# Designing a nanobody against prefoldin subunit beta

The target was prefoldin subunit beta from a Candidatus Pacearchaeota archaeon.

Target sequence: MDAASRQKIQDLQVLEQNLQNLLIQRQNLQADLNETTNALEEVNKTSDTIYKMVGSIMIVVDKKITLDELEEKKKLIELHSNSIAKQESLIESRAKELQQELKELLENKSTSSSK

Starting nanobody, numbered sequentially along the chain: QVQLVESGGGLVQAGGSLRLSCAVSGRTFGLLSPGWFRQAPGKEREFVATIFRMLGVTLYADSVKGRFTISRDTAKNMVFLQMNSLKIEDTALYYCAVSSKGLDDSEVPSEGDTYWGQGTQVTVSS

Computed backbone of the complex, before any changes:
């Protein structure tokens, strides 16, 4: 395998690692979204006293303020998730290009090496 | 720890087919890129095929392109090598491997980054 093909394989390995890191971030954001969505549903249902955990202590909080904070948190999580999805799409597109280039190098190797 | 157990080797006539299987144990299978290597008598171990963990890129040695297909079943922690149109020169001990750095034919990975099976023999007769 020549140096050009080896470089493209190495570039693909870097993209693979970047994609793995983004997948971890997306999984964390999905967990946060699920938690935030569940909290929104529970706070909306109750007329009882609402508590928020701060460290190991529970604090009484206002329902309206809590709903507004949870809605804003949900929006920020969704924006971050969209940003991650865009980054993943760009990496996948770049990887597809590198795969095609690698395929062409390997197919042309025996015919173009005389030049 | 990661353990790899190959199966599916045997004796086959030239032009025939075999399917090798590799069962990978341990939590790290999802973090590692799998591949196949082989070693014929009197020769150095050589790369056969790999598939990238996330991107699904497949790489094959020139000698096996179009005849061999690597695949994986993530739910079962299995790696496969479908070998078609077998030739006498495919006779070798076939090793399953997994690596954190990925695999290719430019390097034999160091033991510290790669886990190896014990191998399964493939013998192709005329």
């Amino acid at each position: 395998m020549d140096a050009a093909s080896r470089q493209k394989i190495q570039d693909l390995q870097v993209l693979e690692q970047n994609l793995q890191n983004l997948l971890i971030q997306r999984q964390n954001l999905q967990a946060d979204l699920n938690e935030t969505t569940n909290a929104l549903e529970e706070v909306n249902k109750t007329s009882d006293t609402i508590y928020k955990m701060v460290g190991s202590i529970m604090i009484v909080v206002d329902k309206k303020i809590t709903l507004d904070e949870l809605e804003e948190k949900k929006k920020l999580i969704e924006l971050h998730s969209n940003s991650i999805a865009k980054q993943e799409s760009l990496i996948e597109s770049r990887a597809k290009e590198l795969q095609q280039e690698l395929k062409e190098l390997l197919e042309n190797k025996s015919t173009s090496s005389s030049k | 720890q990661v353990q790899l157990v190959e199966s599916g080797g045997g004796l086959v006539q030239a032009g025939g087919s075999l399917r090798l299987s590799c069962a990978v144990s341990g939590r790290t299978f999802g973090l590692l890129s799998p591949g196949w290597f082989r070693q014929a008598p009197g020769k150095e171990r050589e790369f056969v095929a790999t598939i990238f963990r996330m991107l699904g890129v497949t790489l094959y040695a020139d000698s096996v392109k179009g005849r061999f297909t690597i695949s994986r079943d993530t739910a079962k922690n299995m790696v496969f090598l479908q070998m078609n149109s077998l030739k006498i020169e495919d006779t070798a001990l076939y090793y399953c491997a997994v690596s954190s750095k990925g695999l290719d034919d430019s390097e034999v990975p160091s033991e510290g980054d790669t886990y190896w099976g014990q191998g399964t023999q493939v013998t192709v007769s005329s």

All structures and binding effects described here came from computational prediction, and none was measured.

## CDR2 and the neighboring loops

We began with two changes in the binder's CDR2, isoleucine in place of Phe52 and tyrosine in place of Leu55. The design underperformed in silico. In the starting nanobody, our first parent, Phe52 lay against target Leu12, Gln13 and Glu16. Leu55 nestled among target Leu15, Glu16, Leu19 and Ala95, and its backbone hydrogen-bonded to Glu16. The variant could not be placed reliably, so we cannot say whether the lost ring at 52 or the added bulk at 55 mattered more.

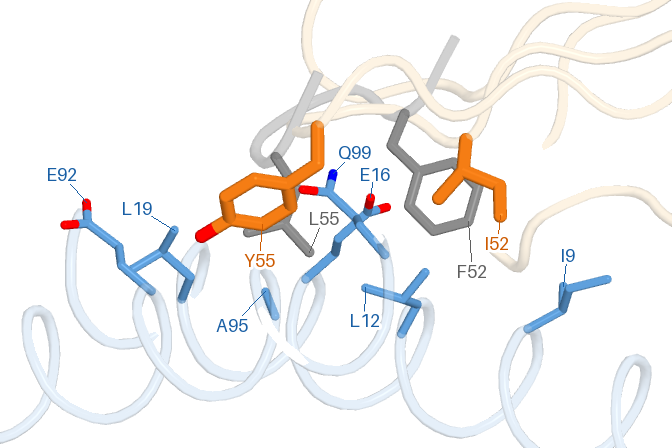
Tyrosine in place of Leu55 and isoleucine in place of Phe52, with old side chains gray, new ones orange, and target residues including Leu12, Glu16 and Leu19 blue. These views use one predicted model apiece and draw its polar contacts as dashes; some don't hold up in repeat predictions, and the text doesn't count them.

Next came isoleucine in place of Leu55 and, in CDR3, tyrosine in place of Asp105. Predicted affinity decreased. Binder Asp105 had rested against target Met1, and Leu55 against the helical surface, but again no dependable binding geometry emerged. This design alone could not separate the two changes, and the parent stayed.

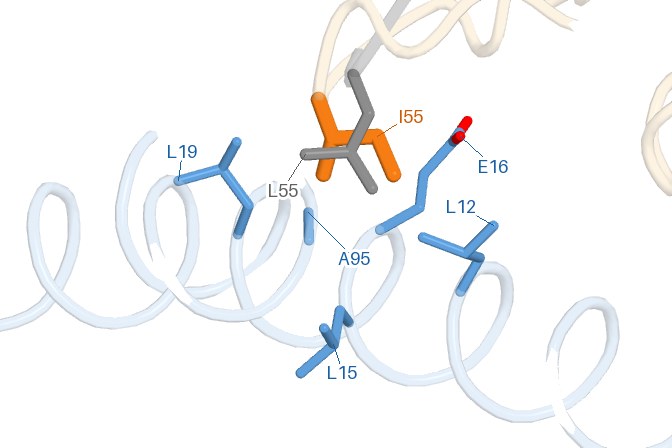
Isoleucine in place of Leu55, shown with target Leu12, Leu15, Glu16, Leu19 and Ala95.

In CDR1, threonine in place of Ser33 left predicted affinity essentially unchanged. Both side chains only grazed target Glu16, so the extra methyl group apparently had little to engage. Serine was kept.

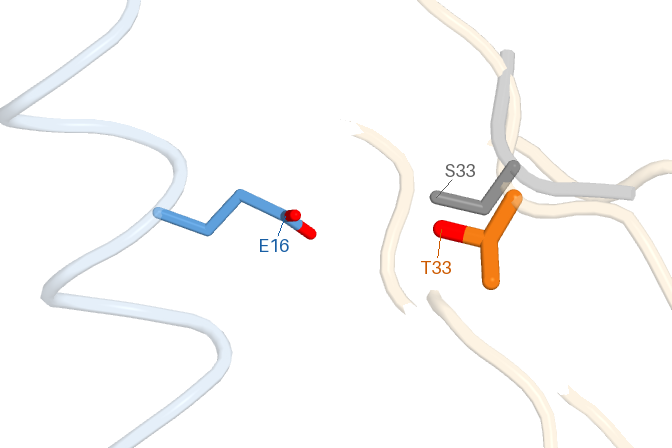
Threonine in place of Ser33, beside target Glu16.

Leucine in place of Met54 in CDR2, together with tyrosine in place of Asp104 in CDR3, was predicted to stabilize the complex. Binder Leu54 kept methionine's backbone hydrogen bond to target Glu16 and its packing against Glu16, Leu19 and Leu23, and it also reached Gln20. Where Asp104 had merely brushed target Ile9 and Gln13, the tyrosine settled against both. An aromatic ring plausibly suits an exposed isoleucine better than a carboxylate does, although either change could have supplied the gain. This design became the parent.

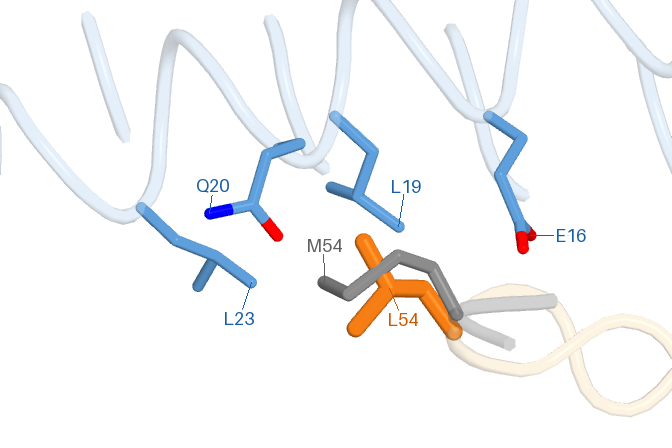
Leucine in place of Met54, shown with target Glu16, Leu19, Gln20 and Leu23.

We then had methionine in place of Leu55, with glutamine in place of Ser106 in CDR3. This pair was predicted to destabilize the complex. Binder Met55 still touched target Glu16 and Ala95, but it traded Leu15 for Leu12 and lost the backbone hydrogen bond to Glu16. Binder Gln106 reached target Met1, whereas serine had no lasting partner in this parent, and Tyr104 gained a hydrogen bond to target Glu16. Those additions may not have made up for the altered seating at 55. Neither change was kept.

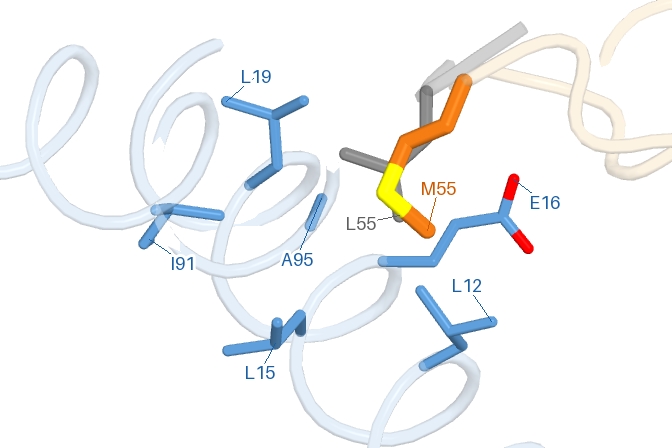
Methionine in place of Leu55, among target Leu12, Leu15, Glu16, Leu19, Ile91 and Ala95.

## CDR1 and CDR3 along the target helix

With valine in place of Leu32 in CDR1, predicted affinity increased. The leucine had made no persistent contact, but the shorter valine lay against target Glu16 and Gln17. Elsewhere, binder Phe29 met target Ile24 and binder Leu59 met target Leu102, while Arg53 gave up its hydrogen bond to target Gln20. Such scattered effects suggest that removing the leucine let the nanobody sit differently on the helix. Valine was carried forward.

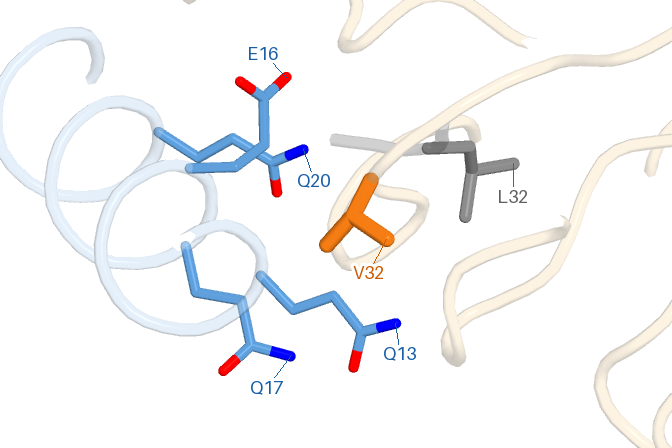
Valine in place of Leu32, with the old binder laid onto the new pose, near target Gln13, Glu16, Gln17 and Gln20.

Proline in place of Gly102 in CDR3 outperformed that parent in silico. Glycine had only skimmed target Gln13, whereas the proline ring pressed against both Ile9 and Gln13. Binder Val32 and the backbone of Ser100 also engaged target Gln13, the latter through a hydrogen bond, though binder Leu55 lost touch with target Leu19. Proline adds nonpolar surface and restricts the backbone, and either property could have helped. It joined the parent.

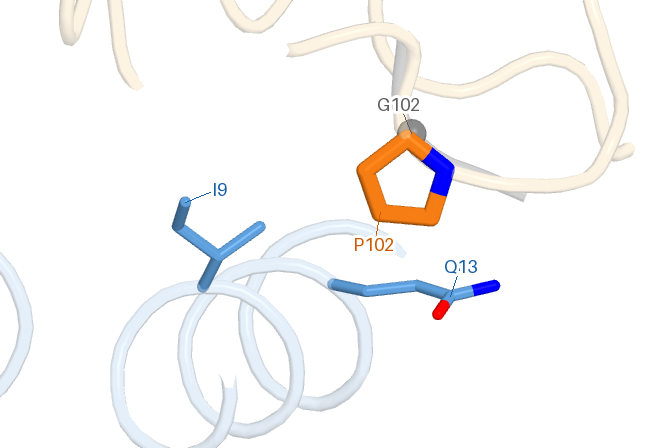
Proline in place of Gly102, shown with target Ile9 and Gln13.

Back in CDR1, isoleucine in place of Leu31 made no appreciable difference in silico. Neither isomer held a contact with the target, which fits the flat result, and the parent was retained.

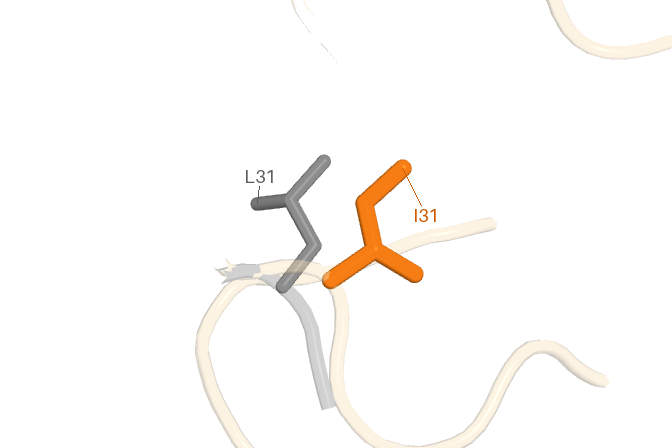
Isoleucine in place of Leu31, with no target residue near enough to be drawn.

The same isoleucine in place of Leu31 was then combined with methionine in place of Pro34, also in CDR1. Predicted affinity rose. The backbone of binder Ile31 now hydrogen-bonded to target Gln20, and Leu55 regained target Leu19. Backbone hydrogen bonds from binder Arg53 to target Glu16 and from Ser100 to target Gln13 disappeared. Position 34 stayed clear of the target with either residue. Since isoleucine alone had been neutral, the gain apparently needed the methionine, perhaps because removing proline let the loop rearrange. Both changes went forward.

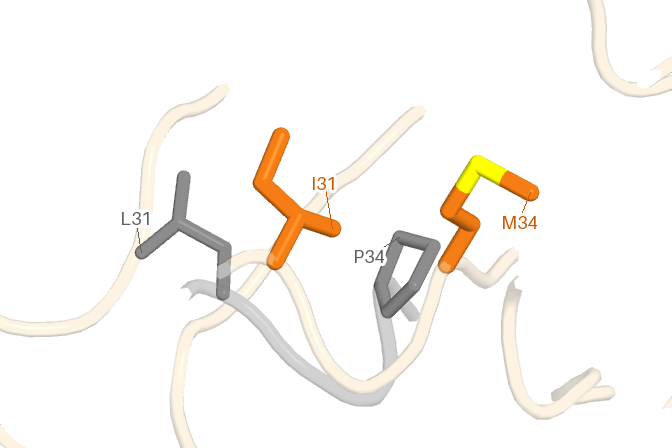
Isoleucine in place of Leu31 and methionine in place of Pro34, with no target residue close enough to show.

## The hydrophobic patch and its edges

Isoleucine in place of Leu55, this time alone, performed about as well as the parent in silico. It kept the backbone hydrogen bond to target Glu16 and the packing against Leu12, Glu16 and Ala95, but let go of Leu15 and Leu19. Those two contacts therefore seemed dispensable here. The result also cast suspicion on Tyr105 in the earlier pairing, although that design had a different parent. Leucine remained.

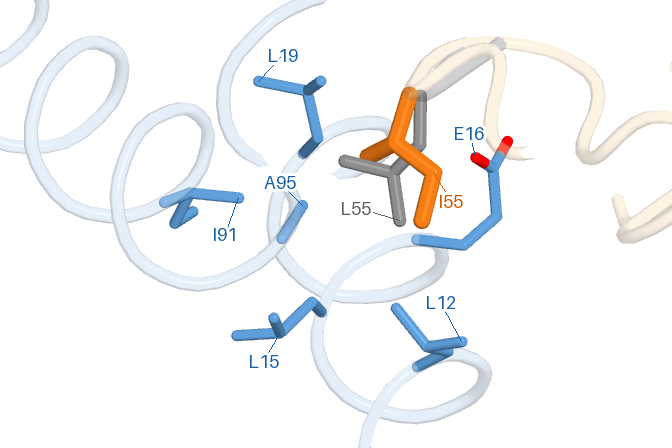
Isoleucine in place of Leu55, surrounded by target Leu12, Leu15, Glu16, Leu19, Ile91 and Ala95.

Isoleucine in place of Val32, with aspartate in place of Gly112 in CDR3, left the modelled stability of the complex about the same. Binder Ile32 covered target Gln13 and Glu16 just as valine had, and position 112 stayed out of the interface. Neither change was adopted.

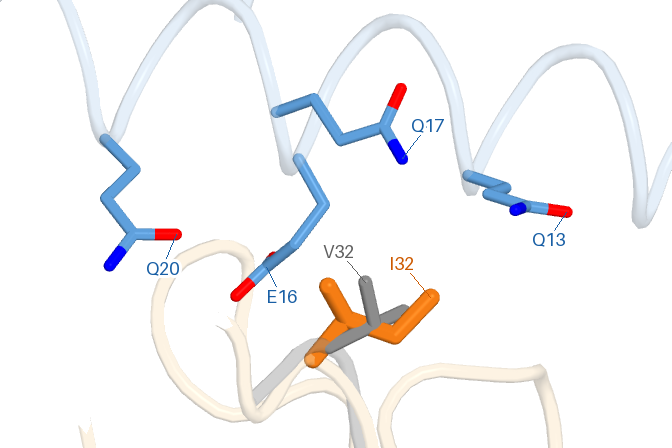
Isoleucine in place of Val32, near target Gln13, Glu16, Gln17 and Gln20.

Now consider valine in place of Phe29 in CDR1 and glutamine in place of Val57 in CDR2. Predicted affinity decreased sharply. In the parent, Phe29 leaned on target Ile24, and Val57 on target Leu12 and Gln99. The variant had no trustworthy placement, so its contacts could not explain the result. Putting a polar amide against target Leu12 may have been costly, but the changes were not separated, and we kept the parent.

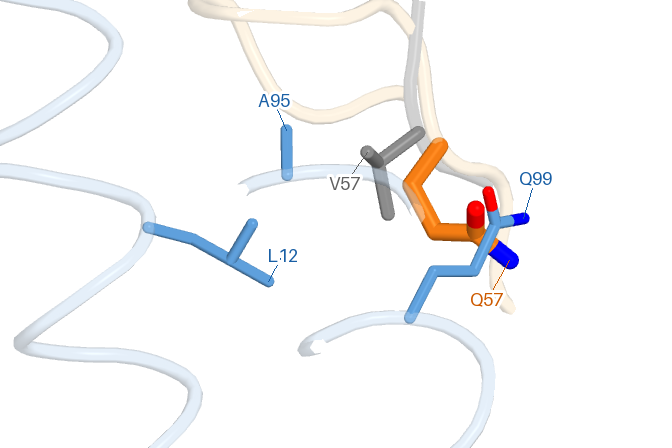
Glutamine in place of Val57, with the variant laid onto the earlier design's pose, beside target Leu12, Ala95 and Gln99.

Leucine in place of Phe52, with asparagine in place of Tyr104, was predicted to destabilize the complex severely. Binder Leu52 held on to target Leu12 but no longer reached Glu16. Tyr104 had covered target Met1 and Ile9, whereas asparagine just grazed Met1. The losses spread: binder Gly30 lost its backbone hydrogen bond to target Gln20, Leu55 lost target Leu12, and Leu59 lost target Leu102. Removing both rings seems to have loosened the wider interface, though their separate shares remained unknown. The parent stood.

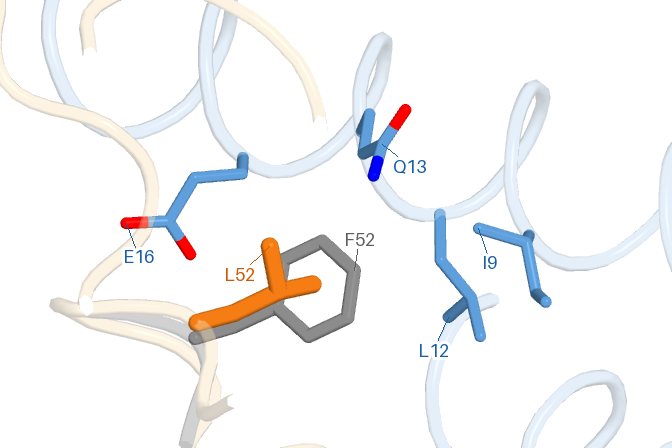
Leucine in place of Phe52, shown with target Ile9, Leu12, Gln13 and Glu16.

## The region around target Gln20

Valine in place of Gly30 and alanine in place of Val32, both in CDR1, left predicted affinity roughly level. The backbones at binder positions 30 and 31 lost their hydrogen bonds to target Gln20, and Phe29 left target Ile24. Alanine made only glancing contact with target Gln13 and Glu16. Meanwhile, binder Arg53 and the Ser100 backbone recovered hydrogen bonds to target Gln20 and Gln13 respectively, which may have compensated. The changes were set aside.

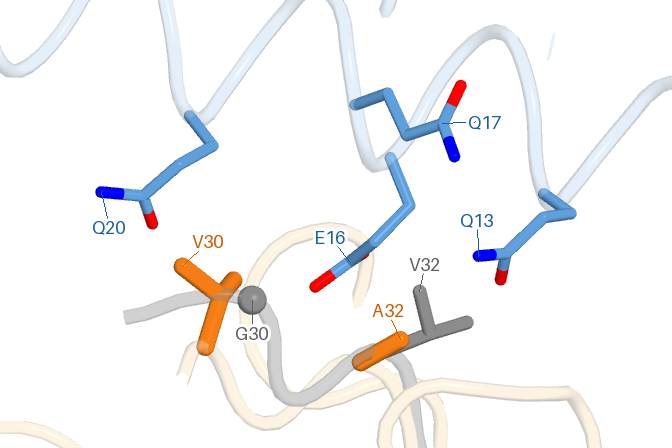
Alanine in place of Val32 and valine in place of Gly30, near target Gln13, Glu16, Gln17 and Gln20.

Leucine in place of Arg53 in CDR2 was neutral in silico. Both residues only brushed target Glu16 and Gln20, so arginine's charge apparently contributed little despite the nearby glutamate. Binder Phe29 lost target Ile24 and Gly30 lost its hydrogen bond to target Gln20, without evident cost. Arginine stayed.

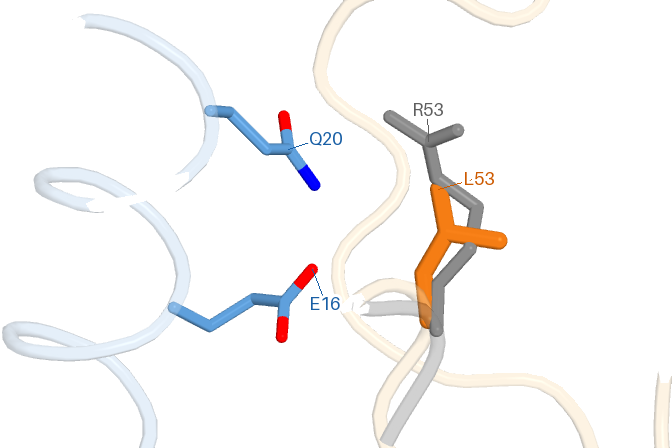
Leucine in place of Arg53, beside target Glu16 and Gln20.

Serine in place of Phe29, with isoleucine in place of Val32, was predicted neither to stabilize nor to destabilize the complex. Serine abandoned target Ile24, binder Gly30 again lost its bond to target Gln20, and Ile32 preserved valine's contacts. The parent was unchanged. Because the ring at 29 could go, Gln57 became the likelier cause of the steep drop seen when it was paired with Val29.

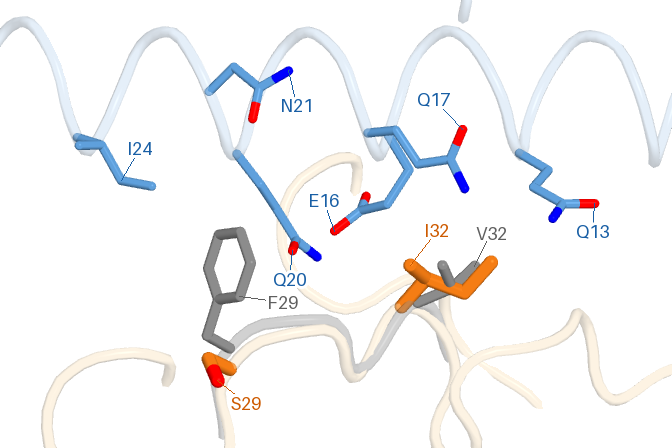
Isoleucine in place of Val32 and serine in place of Phe29, with target Gln13, Glu16, Gln17, Gln20, Asn21 and Ile24.

## The whole complex

The best design carried Ile31, Val32, Met34, Leu54, Pro102 and Tyr104. It far outperformed the starting nanobody in silico, and its interface was predicted with confidence.

Final sequence: QVQLVESGGGLVQAGGSLRLSCAVSGRTFGIVSMGWFRQAPGKEREFVATIFRLLGVTLYADSVKGRFTISRDTAKNMVFLQMNSLKIEDTALYYCAVSSKPLYDSEVPSEGDTYWGQGTQVTVSS

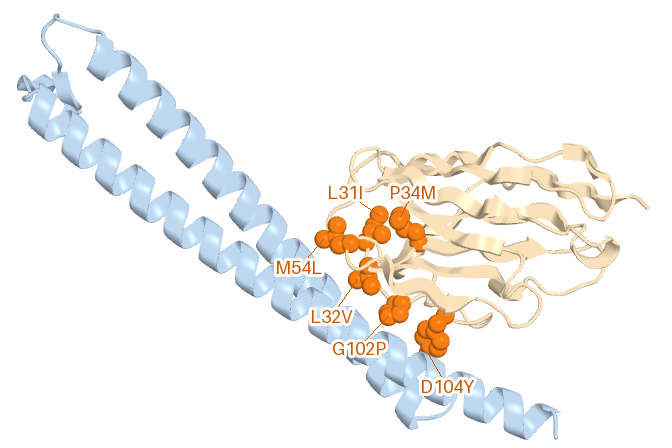
The whole final complex, with the target pale blue, the binder pale orange, and side chains that differ from the start as orange spheres.

## What this target wants from a binder

The predictions favored nonpolar coverage of the target's helical face from Ile9 to Leu23. Binder CDR2 carried the center, with an aromatic Phe52 over target Leu12 and Glu16, Leu54 reaching target Leu23, and leucine or isoleucine at 55. Binder Val57 and Leu59 extended the patch to target Gln99 and Leu102. Target Glu16 was held by backbone hydrogen bonds from binder positions 54 and 55, with no evident need for a positive charge at 53.

In CDR3, the models favored proline at 102 against target Ile9 and Gln13, and tyrosine at 104 over target Met1 and Ile9. In CDR1, they preferred valine to leucine at 32, tolerated isoleucine or alanine there in paired changes, and favored methionine at 34 alongside Ile31. Individual CDR1 contacts with target Gln20 and Ile24 appeared expendable.

The predictions argued most strongly against removing the rings at binder positions 52 and 104 together, and against the design with a polar residue at 57. Tyrosine or methionine at 55 and tyrosine at 105 also deserve caution, although each appeared only alongside another change.